The target is a DUF2591 domain-containing protein from Pseudomonas. The site combines a set of beta strands with a neighbouring loop rich in small residues.

Target sequence: MSDRELLALAAKALDDPKLFANTTGGPWQYWIGFCEEMQCDVTRLWNPLEDDGDALRLANSVRLTIYHADLAVVVKHKQYSWEWLGEMVPEDGGDRNAAARRAIVRAAAEIGKSMQEKH

The starting binder is a 116-residue nanobody: EVQLQASGGGLVQAGGSLRLSCAASRSLSLYISHGWYRQAPGKQRELVASITSDGSTNYPDSVKGRFAISRDNAENTVYLQMNSLKPEDTAVYYCNTINRNKIAFWGQGTQVTVSS

Folding the sequences together gives this model.
């Protein structure tokens, strides 16, 4: 499953009306307000695979459990049938944040996939 | 932070061309990317072209080969050349720019209508 497909499913699981749906592969946009001084809408890029804050907010919104093992980050959700989704951490330890973000997004994507299949 | 003025929309027959302009109130060099999006009634806003500061472009398959994004740093303007227009290209077109903190600022829309 591509990163684009993962992000689309994770966006579905987030189910936030401020998040712009994106069907064409551009970056996801999260609406943050209208600036009266500039008379324009303002958004921020949303990508929980690349941004720690987006990943944390996603994990919190869908209420994931995150467990850190020595060489992996593993994630689960109490209400869904999968037990744990893991991402390996490189032996040098440099990408534990990236592993955590990816585990969070994969778990959120499984939730989003479950929501589609029930309809 | 930055004001964007989109223009150049109008009515055009299928097969025709239009060039949209997005004039910025600040230097384009301050921003990491610029994009054009469109929204038809009852549909979600979709990307149709983007250009990053290094000149890399991105297009969805629906417009690839027909649309071209470019920028003129001297005029602080981003362009969208639209060729071989189809009725399904009918939409309001919006431009945006994204700053180094990943905050995007949006222009007002310009209507493009393609008649068959």

Both chains are numbered sequentially, without an antibody numbering scheme. All structures and outcomes are computed rather than measured, reflecting how a structure prediction model rates each variant's interface.

Initially, the binder's CDR3 loop and adjoining framework run along a target strand, with binder K102, A104 and W106 making backbone hydrogen bonds to target L45, T43 and D41, respectively. Other framework residues meet the target loop around T24. Each variant is built on the best design so far, called the template.

What does A104H do to a binder alanine whose backbone bonds to target T43? The variant ranks far lower, and the model cannot place it reliably. A histidine ring may be too bulky where the backbones run so close.

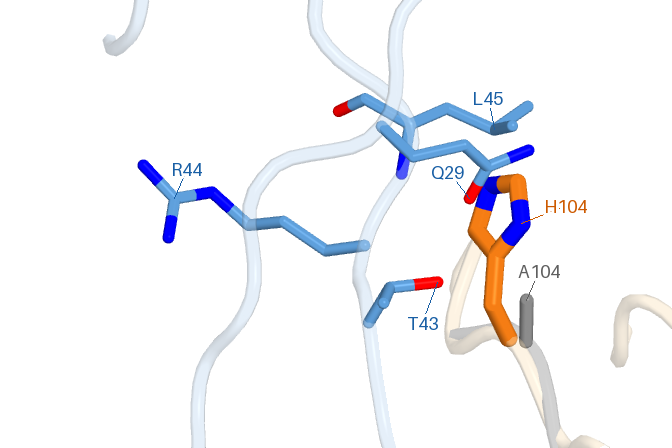
A104H overlaid on the template's pose near target Q29 and T43, with the old side chain gray, the new one orange and target residues blue. In every panel, a dashed line is a polar contact in that particular model; the text counts only contacts that most of the models share.

How does S33R fare in CDR1, where the serine has no consistent target contact? It ranks lower, with no dependable binding arrangement. Arginine's length or positive charge could be responsible, but the contacts offer no explanation.

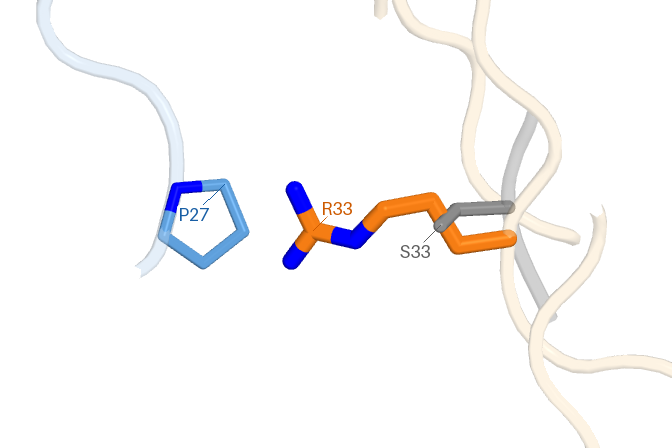
S33R beside target P27.

What if N96L, A104I and F105S arrive together? Binder N96 grazes target Q29, A104 bonds to target T43, and F105 rests against target C40 and V42. The modelled interaction gets much weaker, and the binder's placement becomes uncertain. Lost polarity at 96, crowding at 104 and lost hydrophobic contact at 105 are all possible causes.

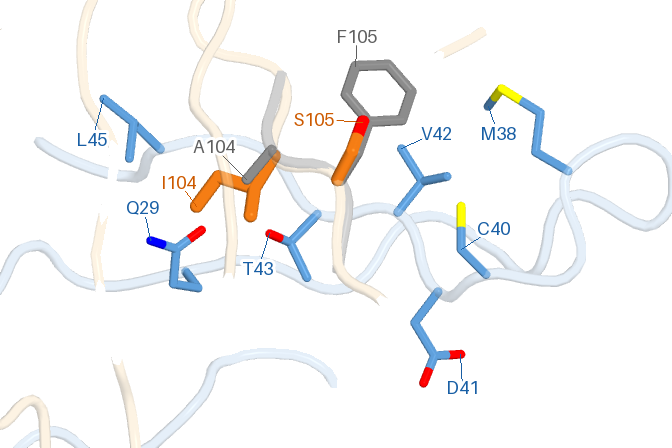
A104I and F105S overlaid on the template's pose near target C40, V42 and T43.

And F105M alone, replacing the ring that lies against target C40 and V42? This variant ranks higher and becomes the template. Methionine keeps those contacts and also reaches target M38, suggesting that a flexible hydrophobic chain follows this patch better than a rigid ring.

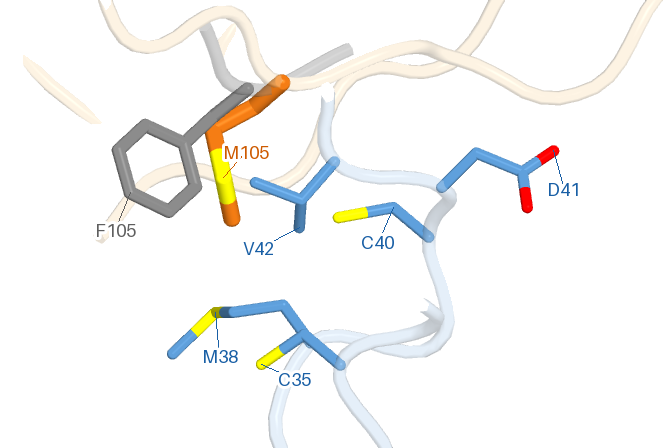
F105M with target M38, C40 and V42.

What comes of combining N58D, I98L and I103G? Binder N58 brushes target G25, while I98 and I103 lean on target L45 and R44, respectively. The combination underperforms badly in silico, leaving no trustworthy model of the complex. Glycine removes a side chain and may loosen CDR3, though the other substitutions could contribute.

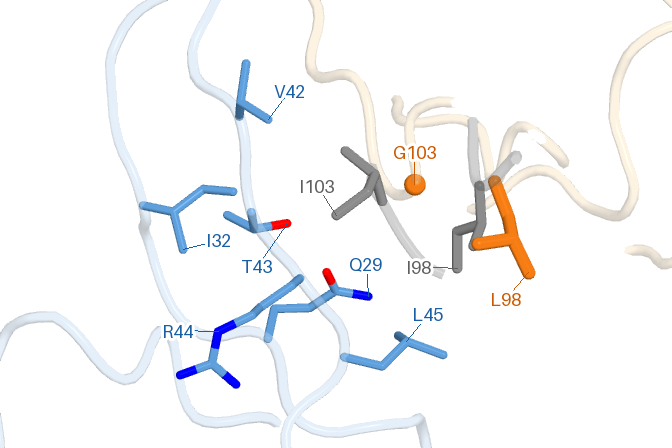
I103G and I98L overlaid on the template's pose near target R44 and L45.

How does I98R, at the binder isoleucine touching target L45, compare with the template? It is expected to be a much weaker binder, and its position on the target is unresolved. A long, charged side chain probably suits this hydrophobic neighbour poorly.

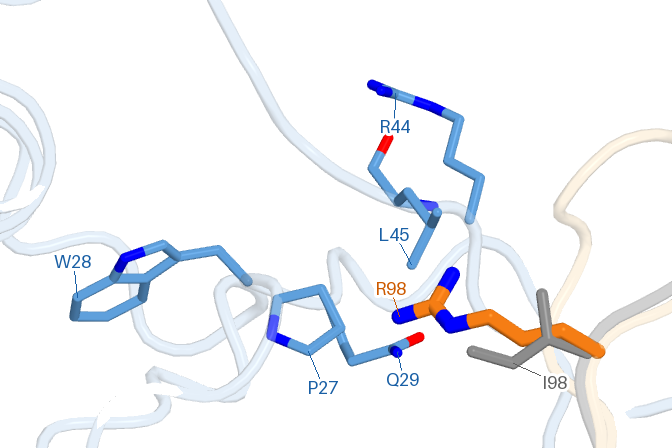
I98R overlaid on the template's pose near target Q29, R44 and L45.

What happens with N96Y, where the binder's asparagine lightly touches target Q29? The variant ranks far lower, without a reliable docking arrangement. There may be too little room for an aromatic ring here.

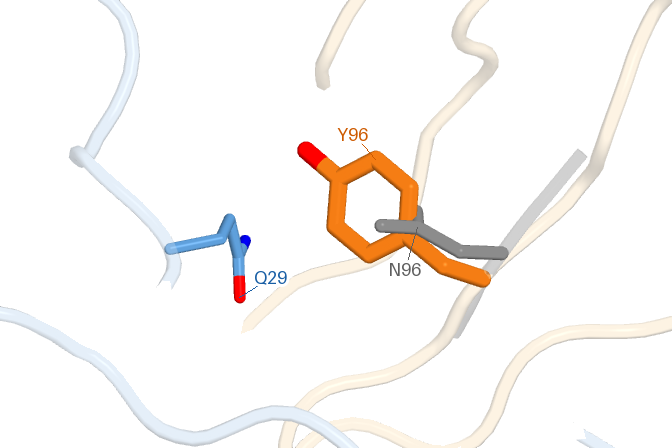
N96Y beside target Q29.

What about S33E, at the CDR1 serine that lacks a steady target partner? The modelled interaction gets stronger, so E33 joins M105 in the template. The glutamate only skims target P27, which hardly explains the gain. Its contrast with arginine suggests that charge could matter.

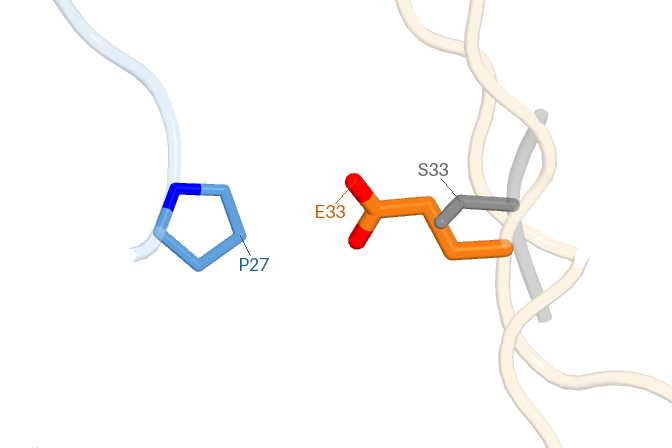
S33E beside target P27.

How does A104N affect the binder position that pairs with the backbone of target T43? It ranks far lower. The backbone bond survives, and the asparagine even adds a hydrogen bond to target Q29. Among other shifts, however, binder R45 and W106 lose target F20, and binder P60 loses target T24. Accommodating the larger residue may disturb the wider fit.

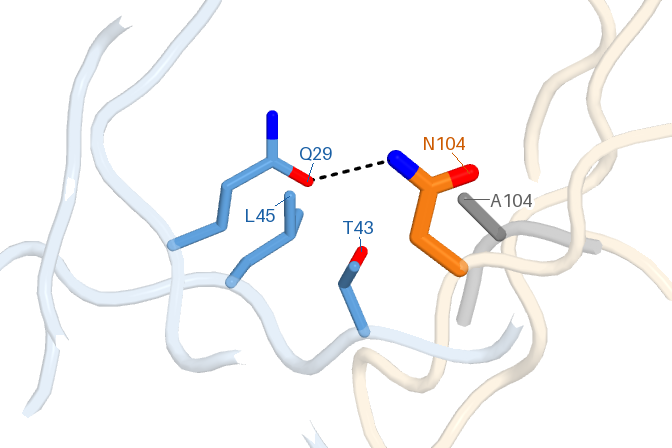
A104N with target Q29, T43 and L45.

What does I103G do by itself, at the binder isoleucine resting on target R44? The modelled interaction gets much weaker, and no clear placement emerges. This substitution is thus damaging without its earlier companions, probably because glycine gives up side-chain contact and makes the paired strand more flexible.

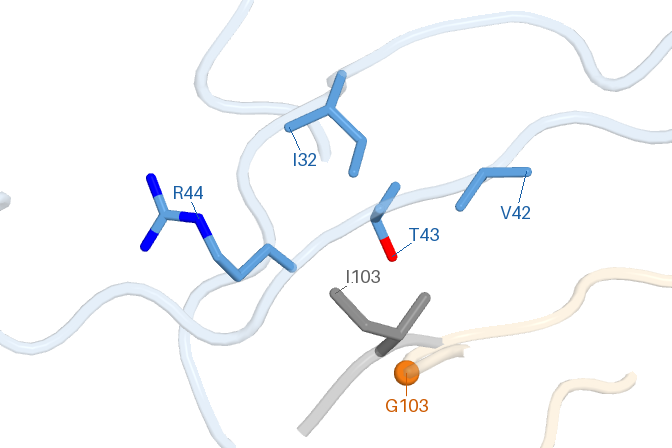
I103G overlaid on the template's pose near target I32, V42 and R44.

Where does I98W rank, with tryptophan replacing the isoleucine beside target L45? It falls far below the template. The new ring meets target Q29 and R44 instead of L45, while binder W106 loses its contact with Q29. The extra bulk appears to compete with an existing part of the interface.

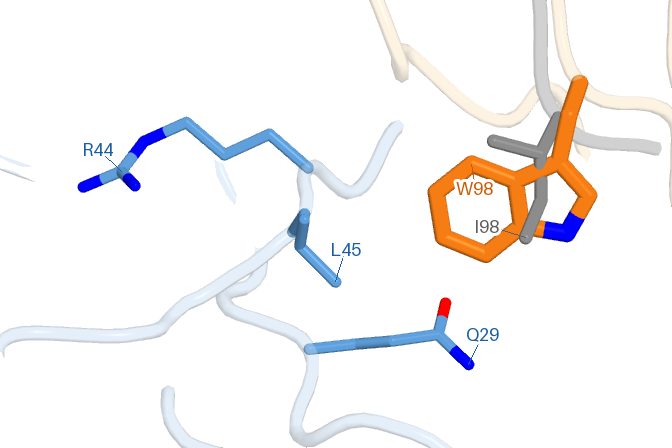
I98W with target Q29, R44 and L45.

What follows from E33R, reversing the charge of the binder residue that skims target P27? The variant is expected to be a far weaker binder, and the model finds no convincing arrangement for it. Arginine now trails both serine and glutamate here, consistent with its charge or size being unfavorable.

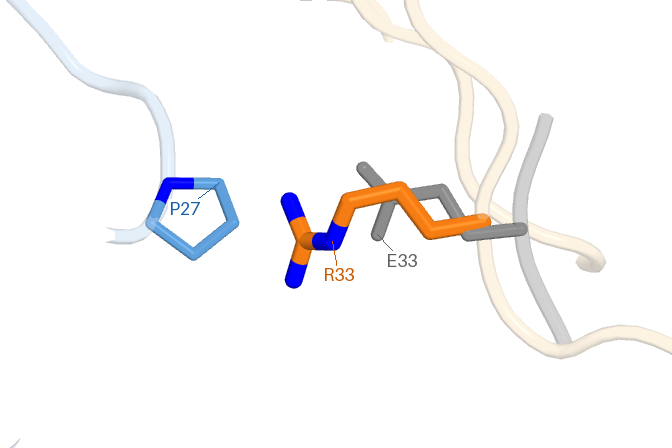
E33R beside target P27.

How do S50N, N58K and I98A behave together? Binder S50 has no regular target contact, N58 grazes target G25, and I98 touches target L45. The variant outperforms the template in silico, and all three substitutions carry forward.

Binder N50 now meets target P27, K58 settles against target G25, and A98 retains target L45. Binder I32 and E33 also reach L45, and E33 sits more firmly against P27. A smaller residue at 98 may let CDR1 approach while CDR2 engages the loop, but no single substitution can take the credit.

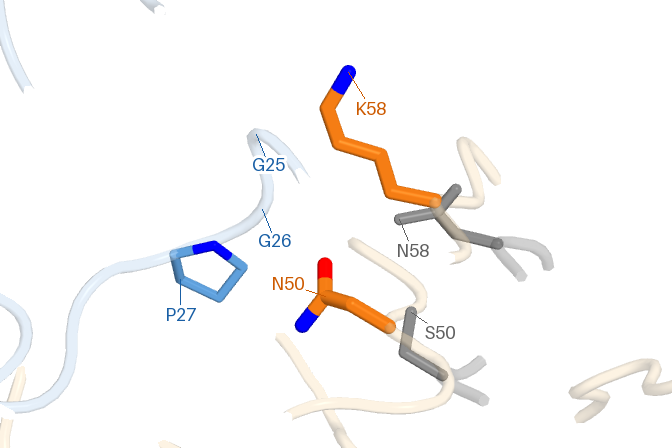
N58K and S50N with target G25, G26 and P27.

What is the effect of A104S, which adds just a hydroxyl to the alanine bonded to target T43? The modelled interaction gets much weaker. The backbone bond remains, and contacts form with target G25 and G26, but binder I32 and E33 lose target L45, and E33 also loses target P27. Every larger residue tried at 104 accompanies a steep drop, suggesting a tight space suited to alanine's methyl group.

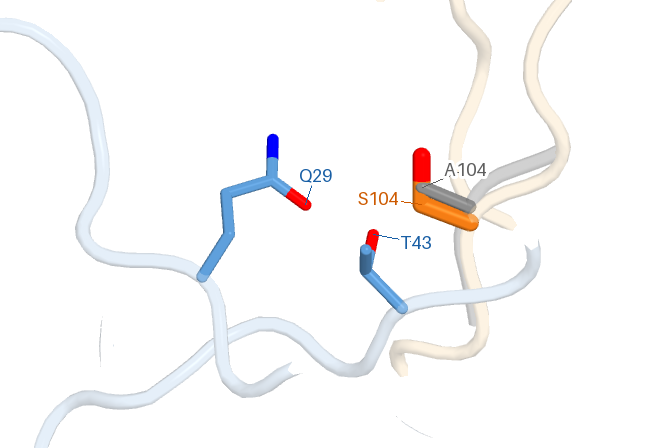
A104S with target Q29 and T43.

How about K102R, where the binder's lysine lies against target L45 and bonds to its backbone? The ranking is essentially unchanged, and the template keeps lysine. Arginine preserves those contacts, adding a further hydrogen bond to the L45 backbone and salt bridges to target D51 and D54, while binder I32 loses L45. The cost of taking charged groups out of water may offset the new bonds.

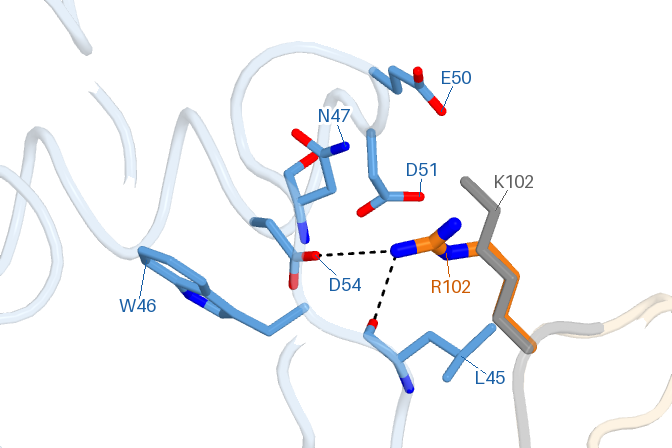
K102R with target L45, D51 and D54.

And K102Y, at that same lysine alongside target L45? This variant underperforms by a wide margin in silico. Tyrosine keeps the local contacts, but binder I32, Y37 and L47 lose their hold on target L45, Q29 and T24, respectively. A rigid ring may shift the binder in a way that flexible, positive lysine and arginine do not.

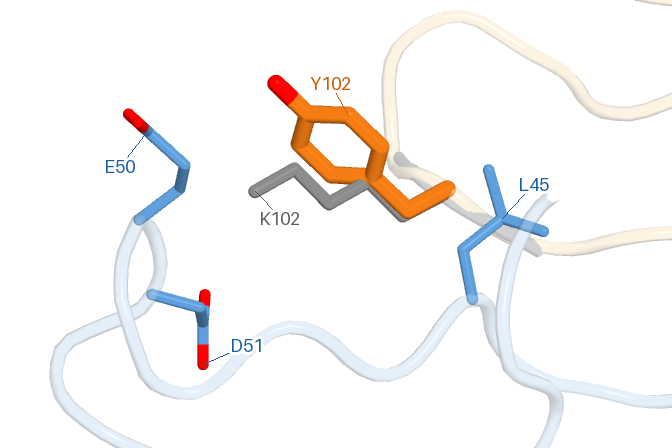
K102Y with target L45, E50 and D51.

What does T52S change, at a CDR2 threonine with no lasting target contact? The variant ranks higher and becomes the template. Serine has no steady partner either, but binder Q44 gains a hydrogen bond to the backbone of target L19, binder R45 pairs its backbone with target A21, and binder E46 touches A21. Meanwhile, binder I32 and E33 lose target L45. The effect seems indirect, perhaps a small change in how the nanobody sits.

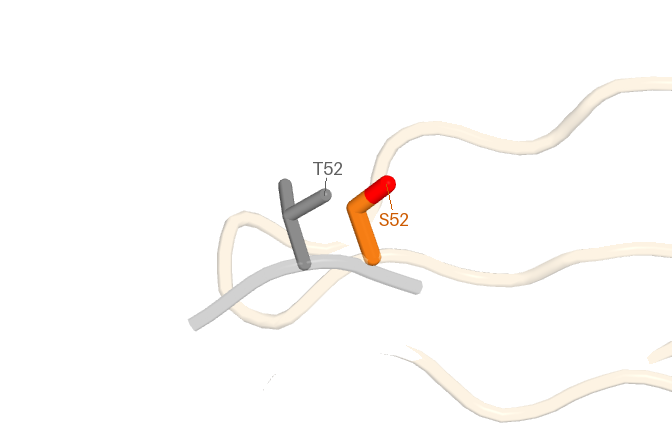
T52S, with no target residue close enough to be drawn.

How does K58Y fare, replacing the binder lysine that lies along target G25 and G26? It is expected to be a much weaker binder. Tyrosine covers target T24 as well as both glycines. Despite some gains elsewhere, binder E33 loses target P27, and the framework's bonds from Q44 and R45 to target L19 and A21 disappear. The ring may gain local contact at the expense of the rest of the loop.

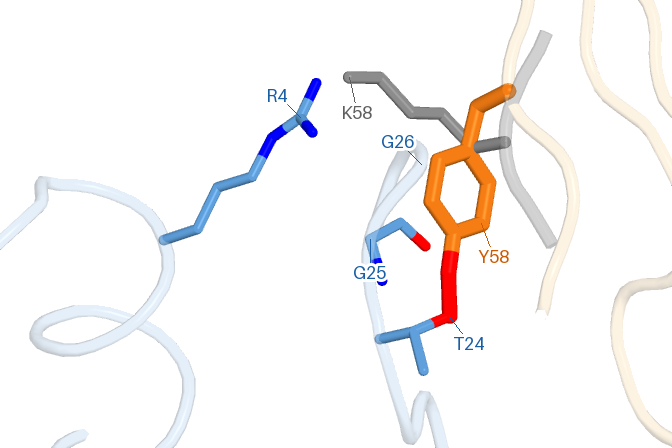
K58Y with target T24, G25 and G26.

The best design overall is the T52S variant, which carries S33E, S50N, T52S, N58K, I98A and F105M. It ranks far higher than the start, and its interface is predicted with confidence.

Final sequence: EVQLQASGGGLVQAGGSLRLSCAASRSLSLYIEHGWYRQAPGKQRELVANISSDGSTKYPDSVKGRFAISRDNAENTVYLQMNSLKPEDTAVYYCNTANRNKIAMWGQGTQVTVSS

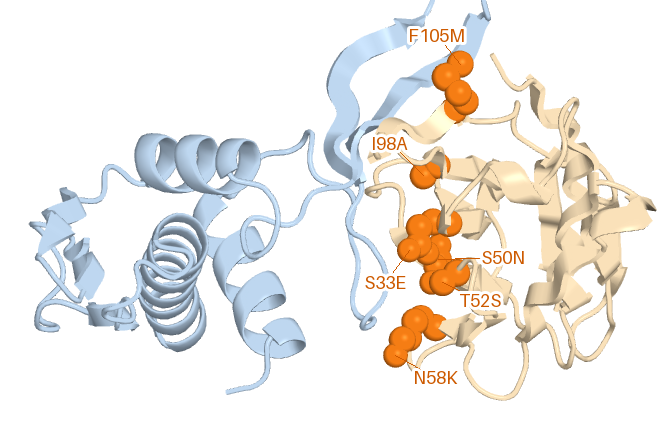
The whole final complex, with the target pale blue, the binder pale orange and the side chains that differ from the start as orange spheres.

The predictions favor a binder that lays CDR3 closely along the target's strand, with backbone bonds from binder 102 and 104 to target L45 and T43. That stretch does best with lysine or arginine at 102, isoleucine at 103 against target R44, alanine at 104, and a flexible hydrophobic methionine at 105 against target M38, C40 and V42. Nearby, binder Y37, N96 and W106 gather around target Q29, although Y37 and W106 are never varied. Position 98 accepts nonpolar alanine or isoleucine against target L45.

On the target's loop, the favored design uses binder framework residues 44 to 47 around target A21, with E33 and N50 against target P27, K58 along the glycines, and a small serine at 52 away from the contact surface. The gains from binder N50, K58 and A98 are established only as a group.

The predictions argue against enlarging binder 104, placing glycine at 103, putting arginine at 33 or 98, and introducing bulky aromatics at 58, 96, 98 or 102. Across these variants, an added local contact appears to count for less than keeping the binder seated against both the strand and the loop.